The target was 50S ribosomal protein L29 from Acidobacteriota, a component of the large ribosomal subunit. The site was a largely helical surface with an adjoining loop, mixing hydrophobic and charged side chains.

Target sequence: MAFMGGSAYAMANSLTDGYILPSPVNLKRLTTEELRELQFEVEKLLRDLRGIIPDQADSLALQKRNQRLMRLQQALSVIASFASLRARGRA

Starting nanobody: QVQLQESGGGLVQAGGSLRLSCAASGSVSSHPKVTWYRQAPGKQREWVATMFTVGGTMYASSVEGRFTLSRDNAKNTVYLQMNSLKPEDTAVYYCNLKQGDVQYWGQGTQVTVSS

Structure prediction before any mutation:
């Protein structure tokens, strides 16, 4: 198991918090199965975050939510791109 | 079908602590999304805190650092530990449990913080 933080869940949380960035360096250590597991956890977190509706006056909570959404959307995009390249034998 | 029961509310002096419980019964998944809301008289219901399906949390700015979510999966219960309570925390606190596209609500528990 090559997940940073020891599990797909822990790695997904680190991506959400910005402790690690999604990159081919971080992803190449994962098997195809592990990459799917990470994608699943990232998708779950993204769905959960979209459902949070802070008070419109709570600008700090809105900012934190939007930053986490942006990080997860970026991570999902990079994971999908890396998985596609691997399936074609180019990663 | 899921039934939720909040408990742990009461009267407490400012600076004090309470722990709210949201106990779920019925066909509960192992890791549902659980959200606490509160509503003071004459005000709209306000989001307080959410525990994600995978255990992450997020808090409203007014309570971050003072309130902490935790979960006991064996009891299907989510807790909201409320420390350093202020009179402005006075409200009826509701839990919401979401699994799939279905949401469930408890009846609420009153928290009153006196100065």
């Amino acid at each position: 198991m090559a997940f940073m933080g020891g599990s797909a869940y822990a790695m997904a949380n680190s991506l959400t918090d910005g402790y690690i960035l999604p990159s081919p360096v971080n992803l190449k250590r994962l098997t195809t199965e592990e990459l799917r597991e990470l994608q699943f956890e990232v998708e779950k977190l993204l769905r959960d975050l979209r459902g949070i509706i802070p008070d419109q006056a709570d600008s700090l909570a809105l900012q934190k939510r939007n930053q986490r959404l942006m990080r997860l959307q970026q991570a999902l995009s990079v994971i999908a791109s890396f998985a596609s390249l691997r399936a074609r034998g180019r990663a | 079908q899921v039934q939720l029961q909040e408990s742990g509310g009461g009267l407490v002096q400012a600076g004090g602590s309470l722990r709210l419980s949201c106990a779920a019964s019925g066909s509960v998944s192992s890791h549902p999304k659980v959200t606490w809301y509160r509503q003071a008289p004459g005000k709209q219901r306000e989001w307080v805190a959410t525990m994600f399906t995978v255990g992450g949390t997020m808090y409203a700015s007014s309570v971050e650092g003072r309130f902490t979510l935790s979960r006991d999966n064996a009891k299907n219960t989510v807790y909201l530990q409320m420390n350093s309570l202020k009179p402005e925390d006075t409200a009826v606190y509701y839990c919401n449990l979401k699994q799939g596209d279905v949401q469930y609500w408890g009846q609420g528990t009153q928290v009153t913080v006196s100065s």

Numbering was sequential along each chain, not by an antibody scheme. Structures and binding changes were all computed, not measured. Each design mutated the template, meaning the best nanobody so far.

## Design 1

p.Thr50Glu replaced a CDR2 residue that packed on the target's Ile52. Relative to the template, it made the predicted interaction weaker. No reliable pose emerged, perhaps because a carboxylate was costly to bury against isoleucine.

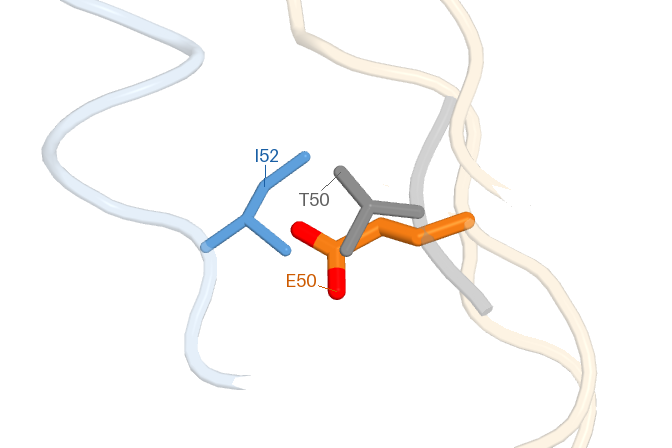
p.Thr50Glu beside target Ile52, with the old side chain gray, the new one orange and target residues blue. Throughout, dashed lines are the polar contacts of just the one model drawn; the description keeps to bonds found in a majority of the models.

## Design 2

p.Thr50Pro came with p.Thr53Val, also in CDR2, where threonine hydrogen-bonded to target Asp48. Predicted binding moved downward. The pose was uncertain; proline may have distorted the strand, and valine lacked the hydroxyl.

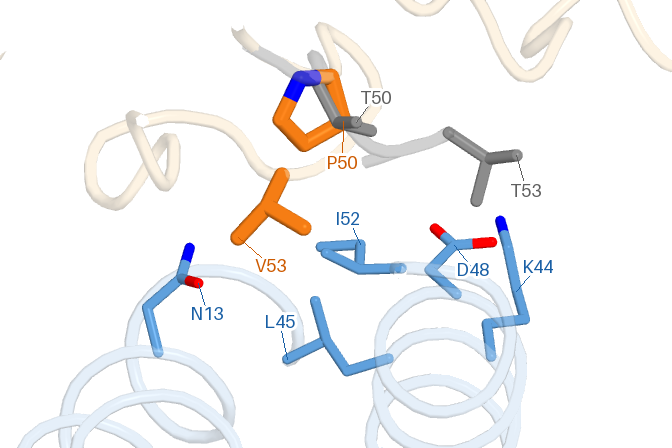
p.Thr50Pro and p.Thr53Val overlaid on the template's pose, near target Asp48 and Ile52.

## Design 3

p.Thr50Leu was paired with p.Gly55His, at a CDR2 glycine that grazed target Tyr9. The pair impaired modelled binding. Neither residue could be placed reliably, and either might have been too bulky.

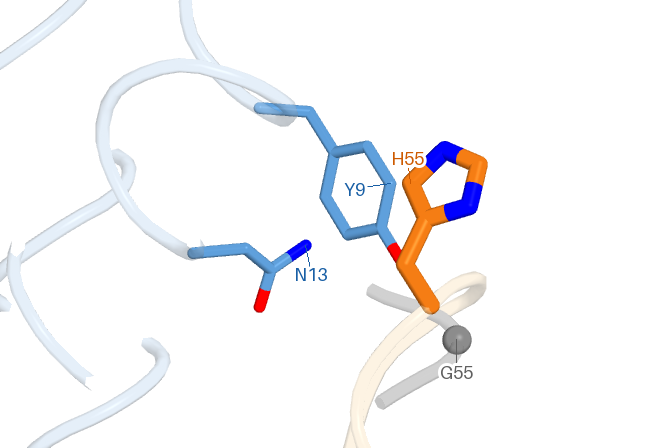
p.Gly55His overlaid on the template's pose, near target Tyr9 and Asn13.

## Design 4

p.Thr50Ile accompanied p.Thr57Leu, whose CDR2 threonine brushed target Arg68. Predicted binding was impaired. With no dependable pose, the cause stayed unclear, although isoleucine kept threonine's branching.

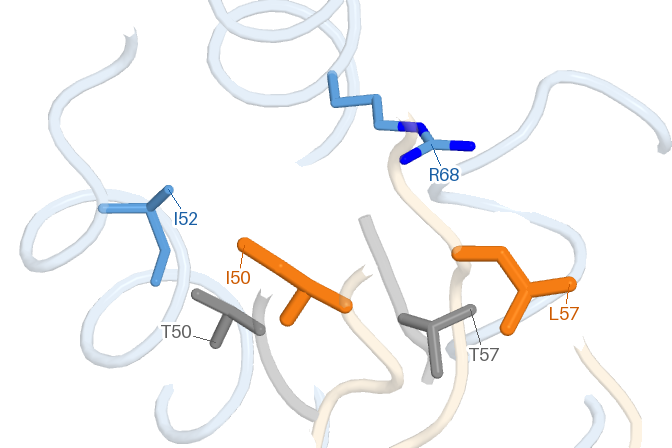
p.Thr50Ile and p.Thr57Leu near target Ile52 and Arg68.

## Design 5

p.Met58Asp changed a CDR2 residue lying against target Ile52, Ala61, Lys64 and Arg65. This binder was predicted to stick worse than the template. Its pose was unresolved; a short acid probably could not replace methionine's long nonpolar surface.

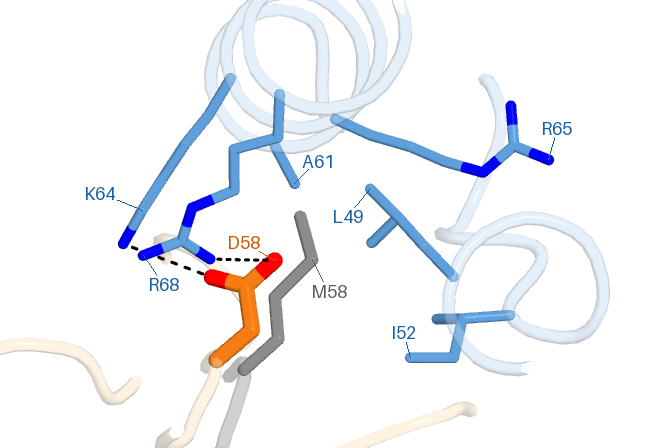
p.Met58Asp among target Ile52, Ala61, Lys64 and Arg65.

## Design 6

p.Thr53Ile replaced the threonine bonded to target Asp48, and p.Val54Leu enlarged a CDR2 residue touching target Tyr9 and Leu45. Together they weakened the predicted interaction. No convincing pose formed, possibly through crowding or the missing hydroxyl.

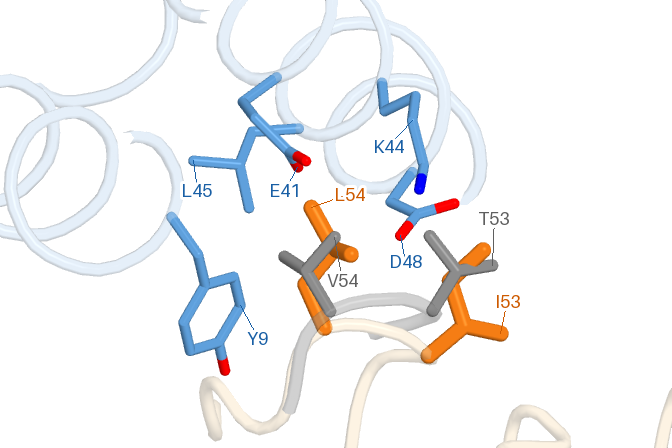
p.Thr53Ile and p.Val54Leu near target Tyr9, Leu45 and Asp48.

## Design 7

p.Val54Thr altered the valine that packed on target Tyr9 and Leu45 and bonded to Tyr9 through its backbone. Alongside it, p.Asp101Gly changed a CDR3 residue with no lasting target contact. Predicted binding moved sharply upward, and this design became the template.

Thr54 kept the packing but now hydrogen-bonded to target Asn13 through both backbone and side chain. Nearby, binder Thr53 settled against target Lys44, and binder Met58 left target Ala61. A valine-sized residue with a hydroxyl plausibly suited this partly polar spot, though Gly101, still making no steady contact, may have contributed indirectly.

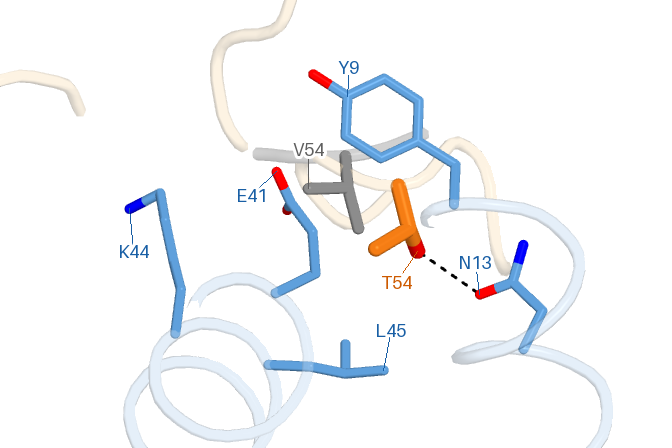
p.Val54Thr near target Tyr9, Asn13 and Leu45.

## Design 8

p.His31Ile replaced a CDR1 residue resting on target Tyr9. It did not appreciably move predicted binding, and the template stayed. Ile31 made no steady contact, suggesting that the histidine's packing mattered little.

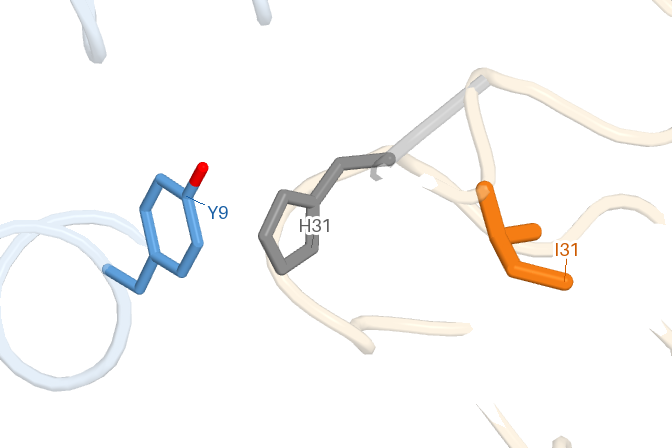
p.His31Ile beside target Tyr9.

## Design 9

p.Met58Val shortened the side chain now packing on target Lys64 and Arg65, while p.Tyr59Asp replaced a CDR2 residue skimming target Ala61. Modelled binding was severely impaired. The pose was unreliable, and losing either large side chain could have been responsible.

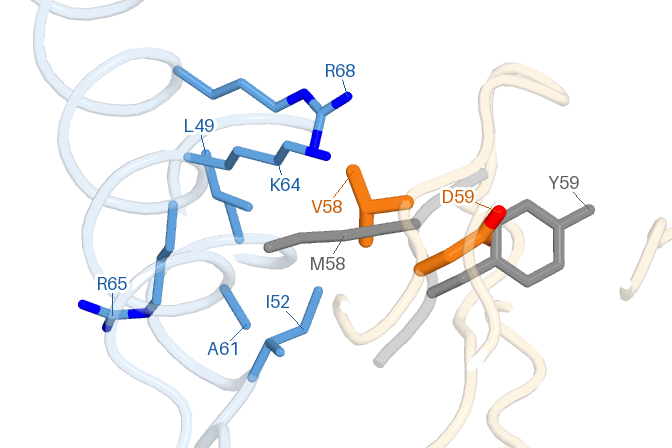
p.Met58Val and p.Tyr59Asp near target Ala61, Lys64 and Arg65.

## Design 10

p.Met58Gly removed the side chain touching target Lys64 and Arg65 altogether. This binder was expected to stick worse than the template. Gly58 only grazed target Arg68, and renewed hydrogen bonds from binder Thr53 to target Asp48 apparently could not offset the lost packing.

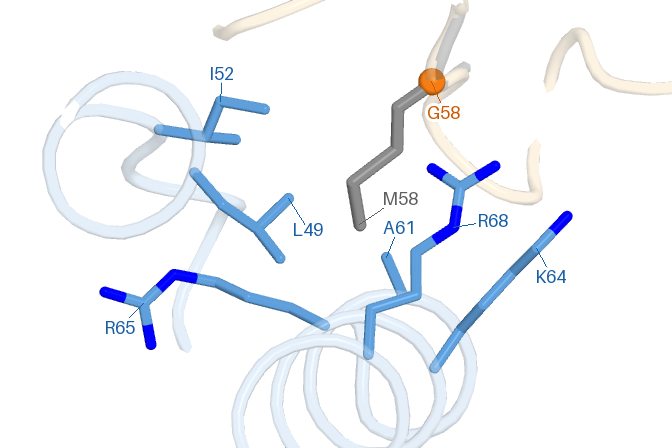
p.Met58Gly near target Lys64, Arg65 and Arg68.

## Design 11

p.Phe52Tyr added a hydroxyl to the CDR2 ring lying on target Leu45, Asp48, Leu49 and Ile52. p.Thr54Ser trimmed the residue touching target Tyr9, Asn13 and Leu45. The predicted interaction was neither stronger nor weaker, so the template stayed.

Tyr52 kept the ring's packing and hydrogen-bonded to target Arg68. Ser54 held Asn13 and Leu45, but both it and binder His31 lost Tyr9. Gains and losses may have cancelled.

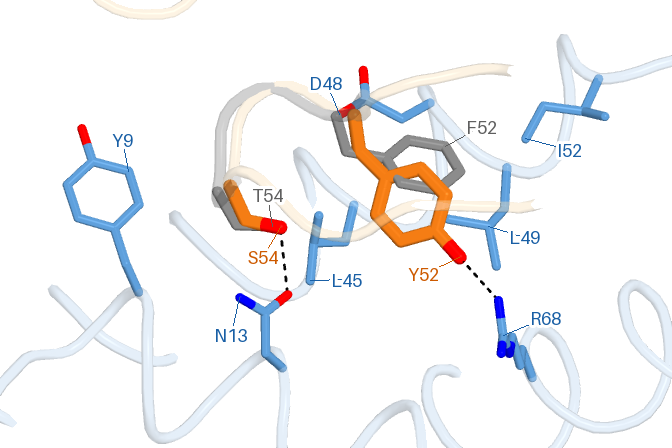
p.Phe52Tyr and p.Thr54Ser near target Asn13, Leu45, Ile52 and Arg68.

## Design 12

p.Thr50Asn changed the contact with target Ile52, and p.Met58Ala the contact with target Lys64 and Arg65. Predicted binding went steeply downward. Asn50 still packed on Ile52, whereas Ala58 merely brushed target Arg68. Lost methionine packing probably contributed, but asparagine's share was unknown.

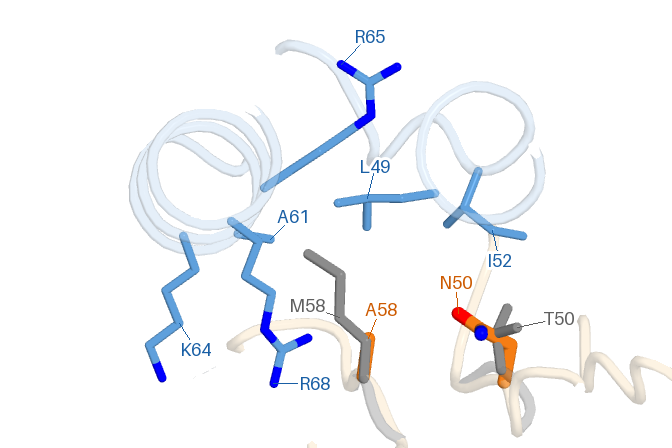
p.Thr50Asn and p.Met58Ala near target Ile52, Lys64, Arg65 and Arg68.

## Design 13

p.Phe52Leu removed the ring spanning target Leu45 to Ile52, and p.Met58Asp put an acid where methionine met target Lys64 and Arg65. The pair greatly impaired modelled binding.

Leu52 reached only Leu45 and Leu49. Asp58 formed salt bridges with target Lys64 and Arg68, while binder Thr57 lost its backbone bond to Arg68. Charge pairing seemed a poor substitute for packing.

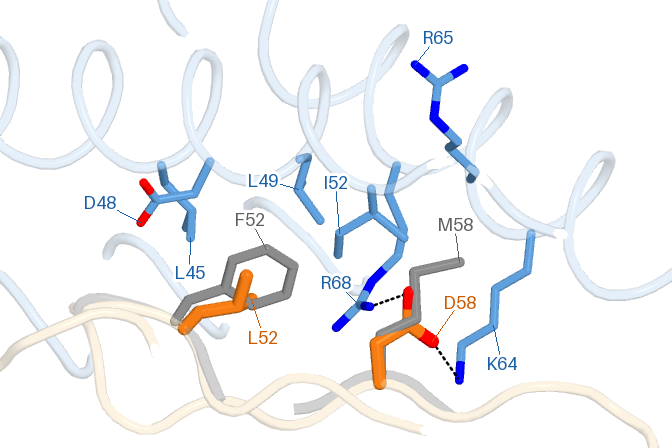
p.Phe52Leu and p.Met58Asp near target Leu45, Leu49, Lys64 and Arg68.

## Design 14

p.His31Met changed a contact with target Tyr9, and p.Thr54Met replaced the threonine bonded to target Asn13. Predicted binding was badly impaired, with no trustworthy pose. Since position 31 had tolerated isoleucine, the longer, hydroxyl-free Met54 was the likelier cause.

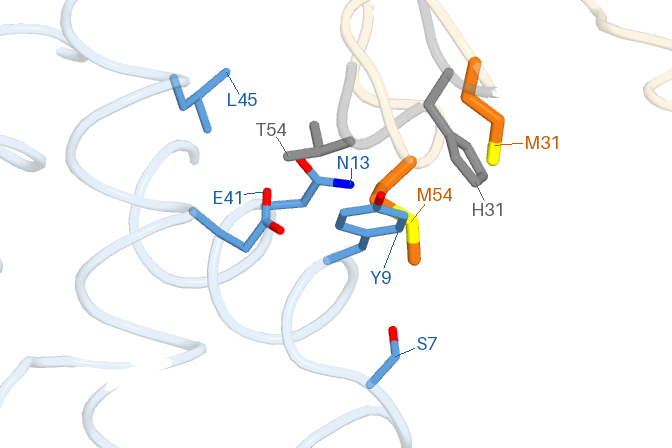
p.His31Met and p.Thr54Met overlaid on the template's pose, near target Tyr9, Asn13 and Leu45.

## Design 15

p.Lys33His changed a CDR1 residue that packed on target Asp48 and bonded to its backbone, while p.Phe52Met replaced the ring covering target Leu45 to Ile52. This binder was predicted to stick far worse than the template.

His33 hydrogen-bonded to Asp48, and Met52 kept the ring's partners. However, binder Glu46 approached the like-charged target Asp55, and binder Met58 lost target Lys64. Repulsion or a looser fit without the ring may have mattered, but the contacts did not fully explain so large a drop.

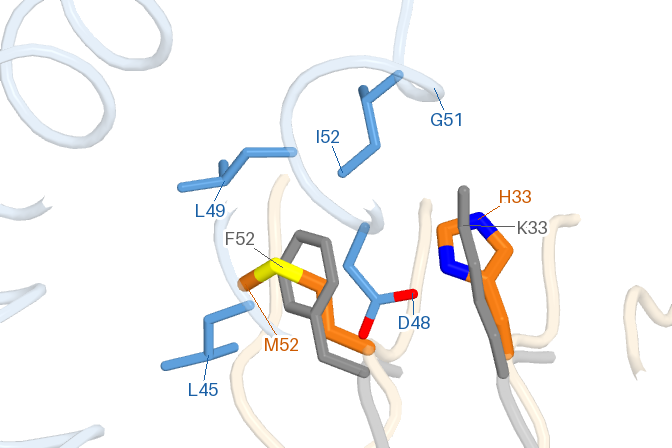
p.Lys33His and p.Phe52Met near target Leu45, Asp48, Leu49 and Ile52.

## Design 16

p.Phe52Val alone shrank the residue on target Leu45, Asp48, Leu49 and Ile52. It made the predicted interaction weaker. Val52 lost Leu49 and Ile52, suggesting that it was too small to cover this hydrophobic patch.

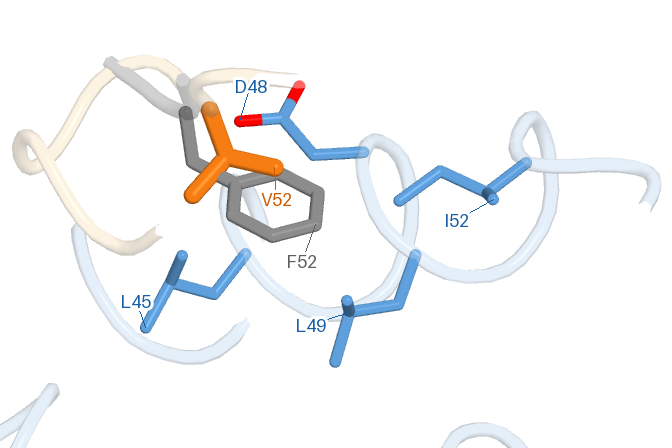
p.Phe52Val against target Leu45, Asp48, Leu49 and Ile52.

## Design 17

p.Thr53Ser removed a methyl from the residue packing on target Lys44. Predicted binding moved upward, and this design became the template. Ser53 only lightly touched target Tyr9, Glu41, Lys44 and Asp48, so no new bond explained the gain. A smaller polar residue may have sat more easily among those charges.

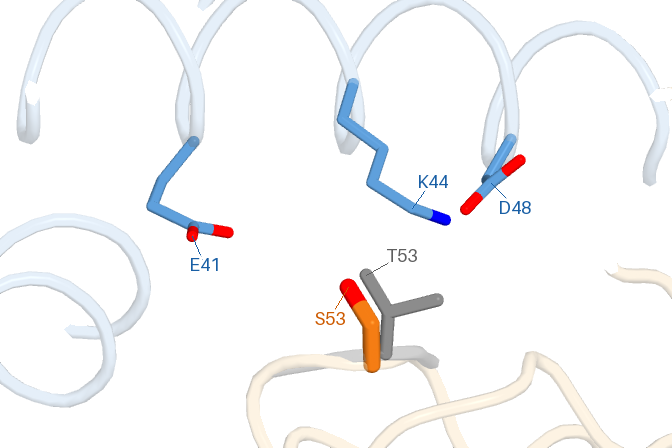
p.Thr53Ser near target Glu41, Lys44 and Asp48.

## Design 18

p.Lys33Thr shortened the residue bonded to the backbone of target Asp48, and p.Gly56Leu added a side chain where CDR2 grazed target Asn13. The pair improved modelled binding and was carried forward.

Thr33 hydrogen-bonded to Asp48, and Leu56 packed on target Asn13, Thr16 and Arg68. Binder Met58 shifted from target Lys64 toward Leu49 and Ile52. Leucine plausibly filled unused space, but neither mutation was tested alone.

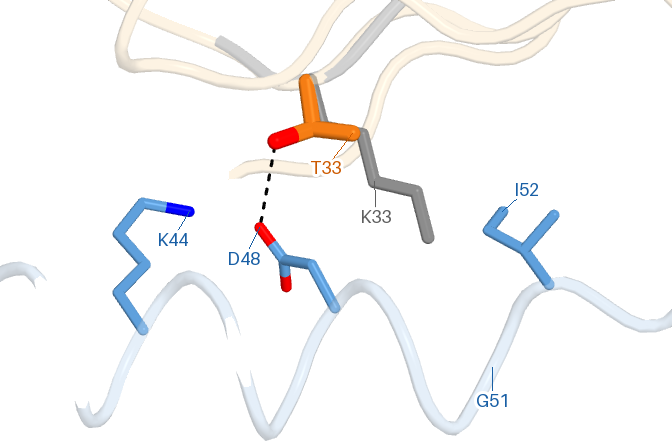
p.Lys33Thr near target Lys44, Asp48 and Ile52.

## What the target favored

Design 18 was the best overall, carrying p.Lys33Thr, p.Thr53Ser, p.Val54Thr, p.Gly56Leu and p.Asp101Gly. Its interface was modelled confidently, and its predicted binding was far better than the starting nanobody's.

Final nanobody: QVQLQESGGGLVQAGGSLRLSCAASGSVSSHPTVTWYRQAPGKQREWVATMFSTGLTMYASSVEGRFTLSRDNAKNTVYLQMNSLKPEDTAVYYCNLKQGGVQYWGQGTQVTVSS

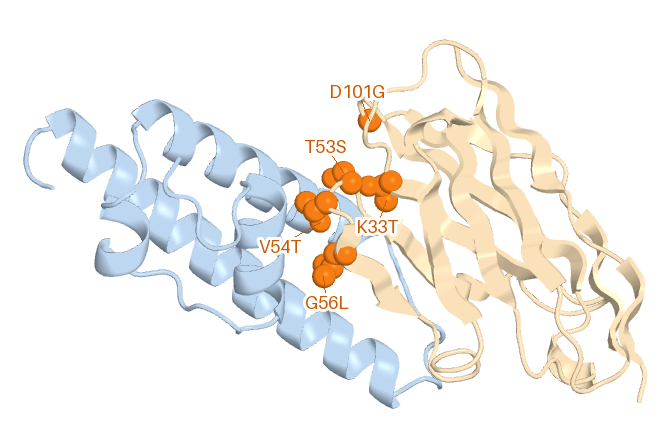
The final complex, with the target pale blue, the binder pale orange and the mutated side chains as orange spheres.

The predictions favored covering the target's Leu45, Leu49 and Ile52 with an aromatic residue at binder position 52 and the long, nonpolar Met58, supported by Thr50 and framework Trp47. They also favored small hydroxyl-bearing residues at binder positions 53 and 54, the latter bonding to target Asn13. Leu56 and Thr33 were favored as a pair, providing packing near target Thr16 and a hydrogen bond to target Asp48. Binder Lys98 also formed a salt bridge with Asp48, and binder Ser61 bonded to target Asp58, though neither was varied.

The predictions argued against shortening Met58, even to gain salt bridges, removing the ring at position 52, or placing an acid at position 50. Other replacements of Thr50, and larger nonpolar residues at 53 or 54, also fared poorly, but only in combinations that left their individual effects uncertain.